Student: The target is a putative pterin-4-alpha-carbinolamine dehydratase from Actinomycetes, with this sequence: MSKRTLLTEDEIAAGLAALPDWQREGGAIRRTAETADFRTAIRVVDQVAEAAEELDHHPDIDIRWRTLTFVLSTHSAGGLTGLDLTMAARIDRSLREA

The starting binder is a nanobody: QVKLEESGGGLVQAGGSLRLSCAASERTFDIDSVAWFRQAPGAEREFVAVIDLSGGRTYYADSVKGRFTISRDNAKVTVYLQMNNLKREDTAVYFCAVSTEFYLTVKIEEYAYWGQGTQVTVSS

Where do they meet?

Tutor: The nanobody's CDR2 and CDR3 loops lie against a mostly helical surface, formed by the target's N-terminal stretch and its last helix. Numbering runs sequentially along each chain, without an antibody scheme. All structures and binding effects here are predictions and may be mistaken. Each mutant is compared with the template, meaning the best design so far.

Student: The binder's Asp52, in CDR2, only grazes the target's Ala18. What does changing aspartate 52 to isoleucine do?

Tutor: It is predicted to destabilize the complex severely, and no reliable binding pose emerges. So faint a contact doesn't explain that, though the aspartate may help shape its own loop.

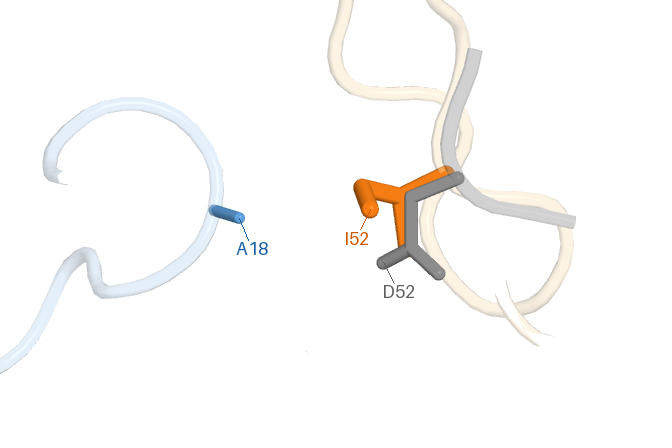
Aspartate 52 to isoleucine beside target Ala18, with the old side chain gray, the new one orange and target residues blue. Dashes in these pictures mark polar contacts in a single prediction; the description keeps to bonds found in a majority of the models.

Student: Tyr59, also in CDR2, hydrogen-bonds to the target's Asp10 and rests against Ala13 and Ala14. How about tyrosine 59 to lysine?

Tutor: Predicted affinity falls sharply, with no dependable pose. Lysine could in principle pair with Asp10, but a flexible, charged chain is probably a poor cover for the alanines' methyl groups.

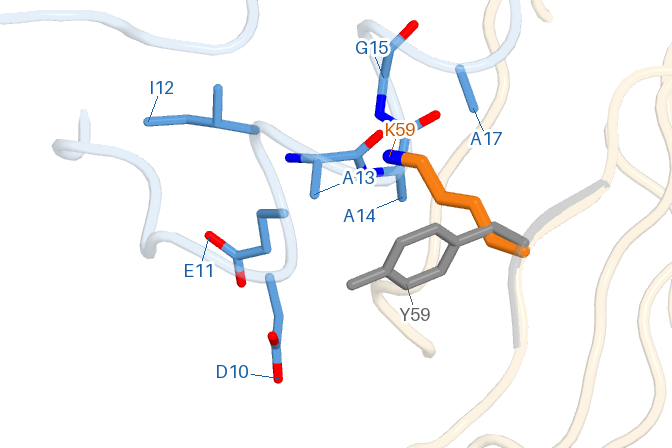
Tyrosine 59 to lysine, overlaid on the template's pose, near target Asp10, Ala13 and Ala14.

Student: The binder's Arg57 lies along the target's Ala17, Ala18 and Pro20. What happens with arginine 57 to serine?

Tutor: The mutant ranks far worse and cannot be placed with confidence. Arginine's partners here are nonpolar, so its long chain likely serves as a packing surface that serine is too short to provide.

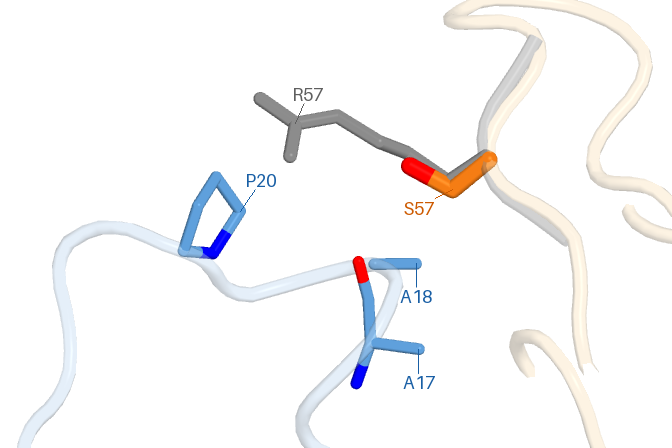
Arginine 57 to serine, overlaid on the template's pose, near target Ala17, Ala18 and Pro20.

Student: In CDR3, Tyr103 sits against Gly82, Leu85 and Thr86 on the target's last helix. And tyrosine 103 to methionine?

Tutor: That is predicted to destabilize the complex greatly, leaving the pose uncertain. Glycine has no side chain, so a broad residue can lie close to the helix there. Methionine keeps hydrophobic character but has neither the flat ring nor the hydroxyl, and either could matter.

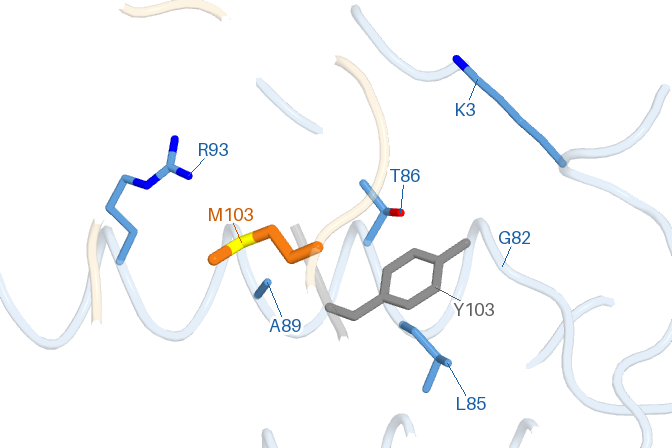
Tyrosine 103 to methionine, with target Gly82, Leu85 and Thr86.

Student: Its neighbor Leu104 touches the target's Ala18 and makes a backbone-to-backbone hydrogen bond with Gly15. What of leucine 104 to valine?

Tutor: Predicted affinity drops steeply, and no trustworthy pose remains. Valine has the same backbone atoms, but it is shorter and branches closer to the main chain, which may spoil both the packing and the loop's approach.

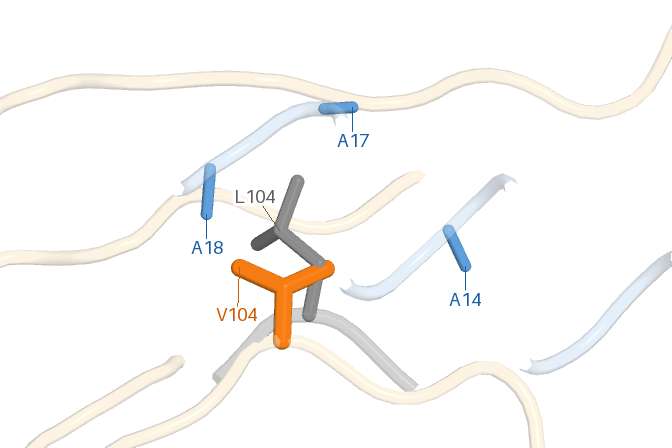
Leucine 104 to valine, with target Ala14, Ala17 and Ala18.

Student: Back at Tyr59, with its contacts to the target's Asp10, Ala13 and Ala14, how does tyrosine 59 to arginine fare?

Tutor: Far worse than the template, again without a credible pose. Together with the lysine result, this suggests that a positive charge is unwelcome over these alanines, despite the acid nearby.

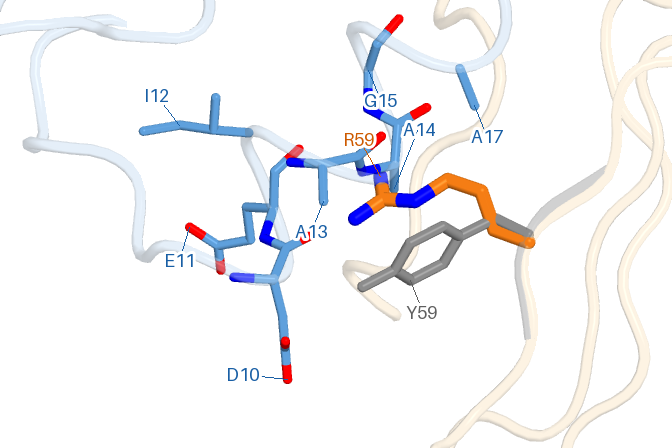
Tyrosine 59 to arginine, overlaid on the template's pose, near target Asp10, Ala13 and Ala14.

Student: Glu101 in CDR3 forms a salt bridge with the target's Lys3. What follows from glutamate 101 to methionine?

Tutor: The mutant ranks worse. Met101 finds no lasting contact with the target, so the likely cost is a charge pair given up for nothing in return.

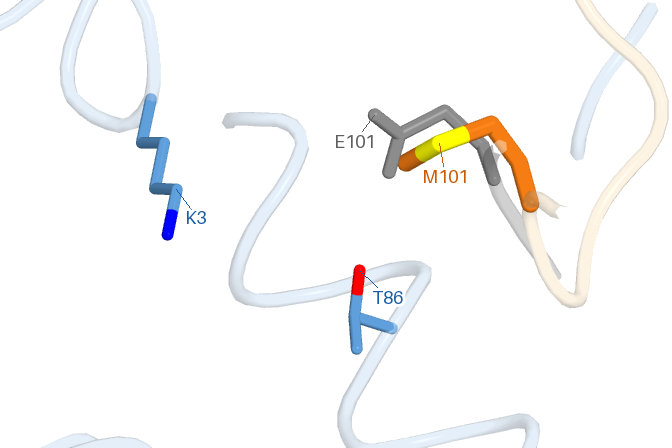
Glutamate 101 to methionine, with target Lys3 and Thr86.

Student: Suppose the Tyr59 that meets the target's Asp10 and the alanines is edited another way, tyrosine 59 to isoleucine?

Tutor: Predicted affinity is about unchanged, and the template keeps tyrosine. Ile59 lies against the target's Asp10, Glu11 and Ala14, and the pose shifts. The binder's Phe102 gains contact with Leu19, Leu85 and Ala89, while Arg57 leaves Pro20, Tyr103 leaves Thr86, and Leu104 loses its backbone bond to Gly15. These changes seem to balance out. Position 59 apparently needs an uncharged packing surface more than tyrosine's hydrogen bond.

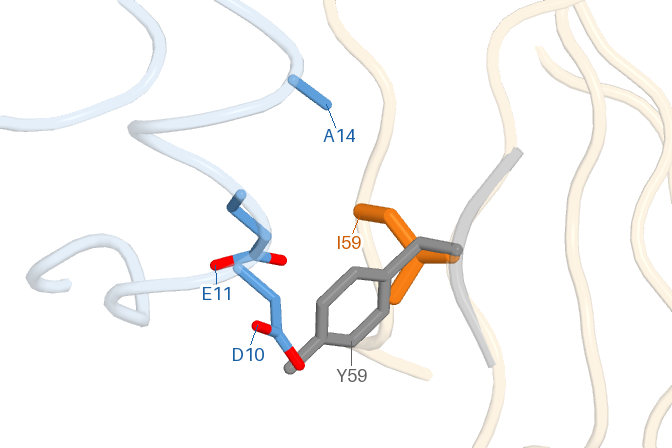
Tyrosine 59 to isoleucine, with the old binder overlaid on the new pose, near target Asp10, Glu11 and Ala14.

Student: Val106 in CDR3 leans on the target's Glu11. What about valine 106 to arginine?

Tutor: It is predicted to destabilize the complex heavily, and no convincing pose is found. An opposite charge looks attractive, but a glutamate also offers methylene groups to pack against. The space may suit a compact hydrophobic residue and be too tight for arginine.

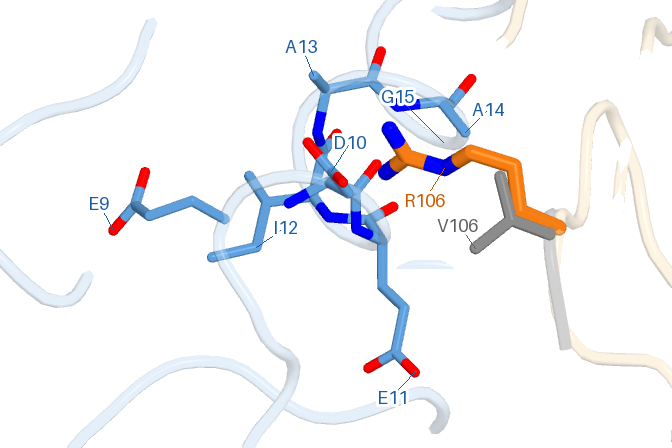
Valine 106 to arginine, overlaid on the template's pose, near target Asp10, Glu11 and Ala14.

Student: The binder's Phe102 just brushes the target's Ala89. What does phenylalanine 102 to tryptophan bring?

Tutor: Predicted affinity rises, and this mutant becomes the template. Trp102 spreads over the target's Thr86, Ala89, Arg90 and Arg93, although the binder's Tyr103 loses touch with Thr86. The larger ring probably helps by reaching the arginines, whose long, positively charged side chains sit well against aromatic faces.

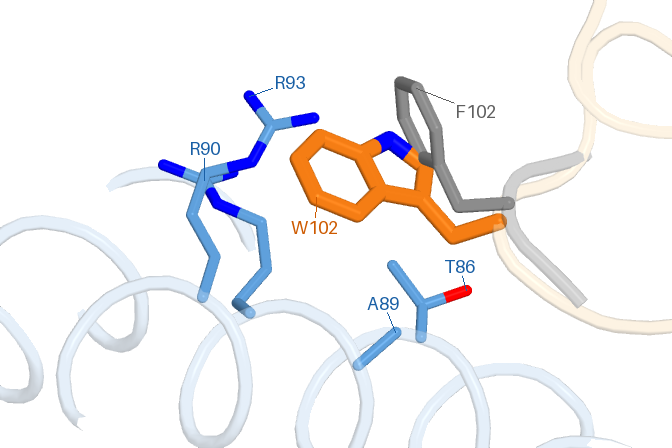
Phenylalanine 102 to tryptophan, with target Thr86, Ala89, Arg90 and Arg93.

Student: In this template Leu104 still meets the target's Gly15 and Ala18. How does leucine 104 to tyrosine compare?

Tutor: It ranks much worse, with no secure pose. Since both smaller valine and larger tyrosine fare badly, I infer a snug fit in which leucine's shape lets the backbone reach Gly15.

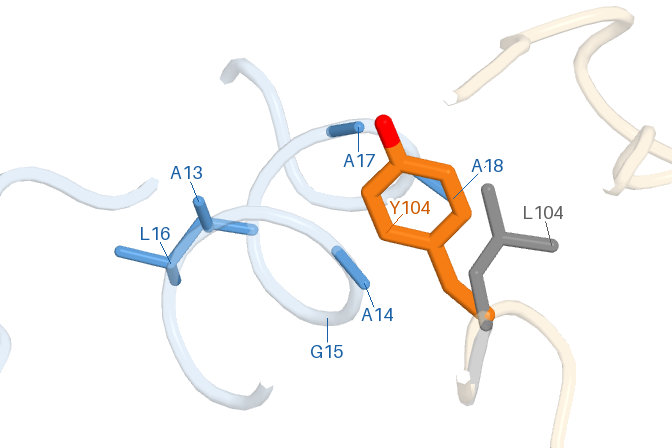
Leucine 104 to tyrosine, overlaid on the template's pose, near target Ala14, Gly15 and Ala18.

Student: Tyr103 now rests on the target's Gly82 and Leu85. What is the effect of tyrosine 103 to phenylalanine?

Tutor: A large fall in predicted affinity, and the pose becomes unreliable. Only the hydroxyl is removed, and methionine lacked it too, so the ring alone seems insufficient. The contacts show no hydrogen bond from that hydroxyl to the target, leaving its role unexplained.

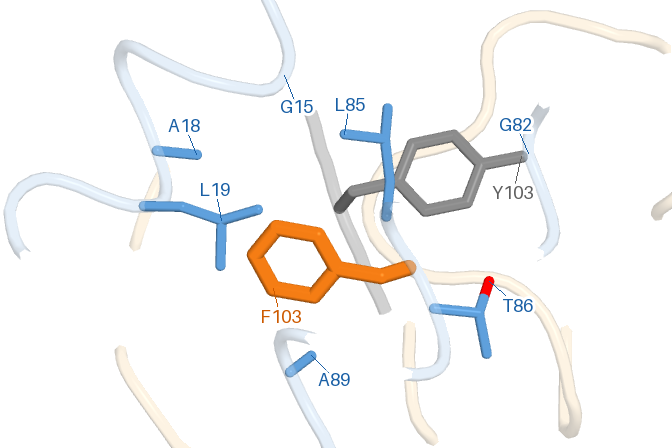
Tyrosine 103 to phenylalanine, with target Gly82, Leu85 and Thr86.

Student: Glu110, further along CDR3, has no persistent contact with the target. What happens with glutamate 110 to arginine?

Tutor: The edit is predicted to destabilize the complex badly, and the binder has no well-defined placement. Interface contacts can't account for it, but the glutamate might support the conformation of CDR3.

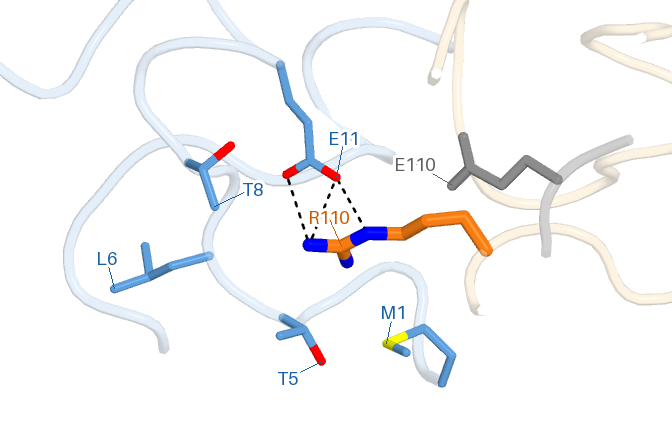
Glutamate 110 to arginine, with target Met1, Thr5, Leu6, Thr8 and Glu11.

Student: And an uncharged replacement for that same non-contacting residue, glutamate 110 to leucine?

Tutor: This also ranks far worse and yields no dependable pose. The trouble therefore seems to be losing glutamate, rather than just adding positive charge, though the mechanism stays unclear.

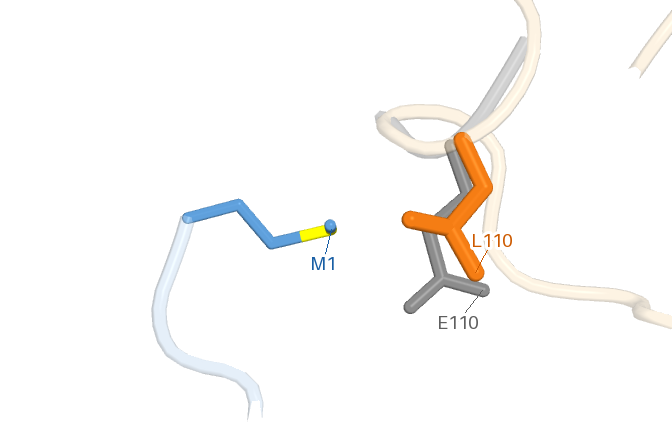
Glutamate 110 to leucine, overlaid on the template's pose, with target Met1.

Student: Returning to Val106 and its contact with the target's Glu11, what about valine 106 to isoleucine?

Tutor: That is predicted to stabilize the complex, so it joins Trp102 in the template. Ile106 keeps the contact with Glu11 and also reaches Asp10. One extra carbon probably extends the packing while preserving valine's branched shape, which arginine does not.

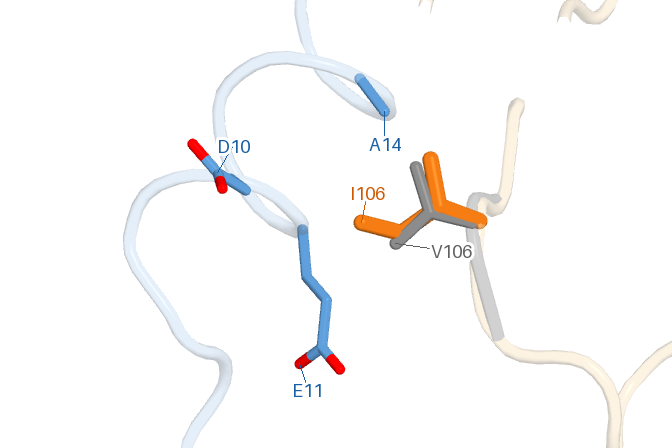
Valine 106 to isoleucine, with target Asp10, Glu11 and Ala14.

Student: Trp102 covers the target's Thr86, Ala89, Arg90 and Arg93. What comes of tryptophan 102 to glutamate?

Tutor: The mutant ranks better and takes over as template. Glu102 gives up the ring's packing and forms salt bridges with Arg90 and Arg93. Both improvements at this position engage those arginines, and complementary charge appears to suit them better than aromatic bulk.

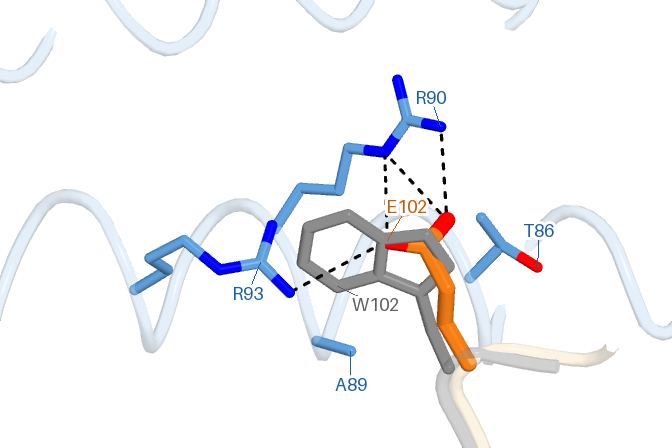
Tryptophan 102 to glutamate, with target Thr86, Ala89, Arg90 and Arg93.

Student: Which design is best overall?

Tutor: This latest template, which differs from the start by phenylalanine 102 to glutamate and valine 106 to isoleucine. It ranks far better than the starting design, and its interface is predicted with confidence. Its sequence is: QVKLEESGGGLVQAGGSLRLSCAASERTFDIDSVAWFRQAPGAEREFVAVIDLSGGRTYYADSVKGRFTISRDNAKVTVYLQMNNLKREDTAVYFCAVSTEEYLTIKIEEYAYWGQGTQVTVSS

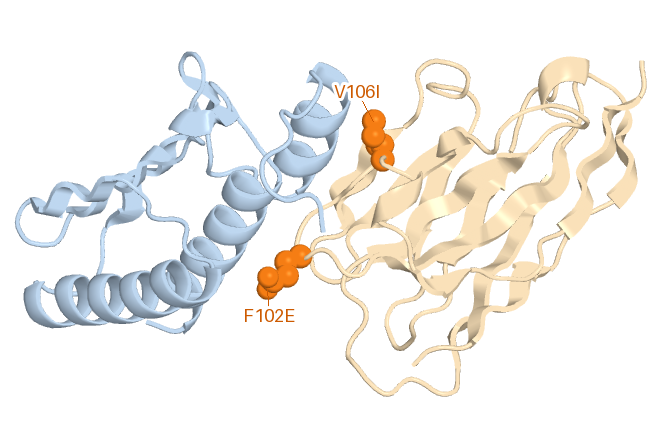
The whole final complex, with the target pale blue, the binder pale orange and the side chains that differ from the start as orange spheres.

Student: So what does this target want from a binder?

Tutor: The predictions favor close packing along its alanine-rich helix and negative charge facing Arg90 and Arg93. On the binder, that means glutamate at 102, a compact hydrophobic isoleucine at 106 against the target's Asp10 and Glu11, and leucine at 104, touching Ala18 and bonding through its backbone to Gly15. Position 103 favors tyrosine, hydroxyl included, over Gly82 and Leu85. Position 57 favors the long arginine across Ala17, Ala18 and Pro20, and 59 an uncharged packing residue near Ala14. The binder's Lys107 also lies against Glu11, but no mutant tests it.

The predictions argue against putting positive charge at 59 or 106 merely because target acids are close, and against shrinking 57 or resizing 104. They also favor keeping the binder's Asp52, Glu101 and Glu110, even though Asp52 touches only Ala18, the salt bridge from Glu101 to Lys3 is absent from the final interface, and Glu110 has no stable target partner.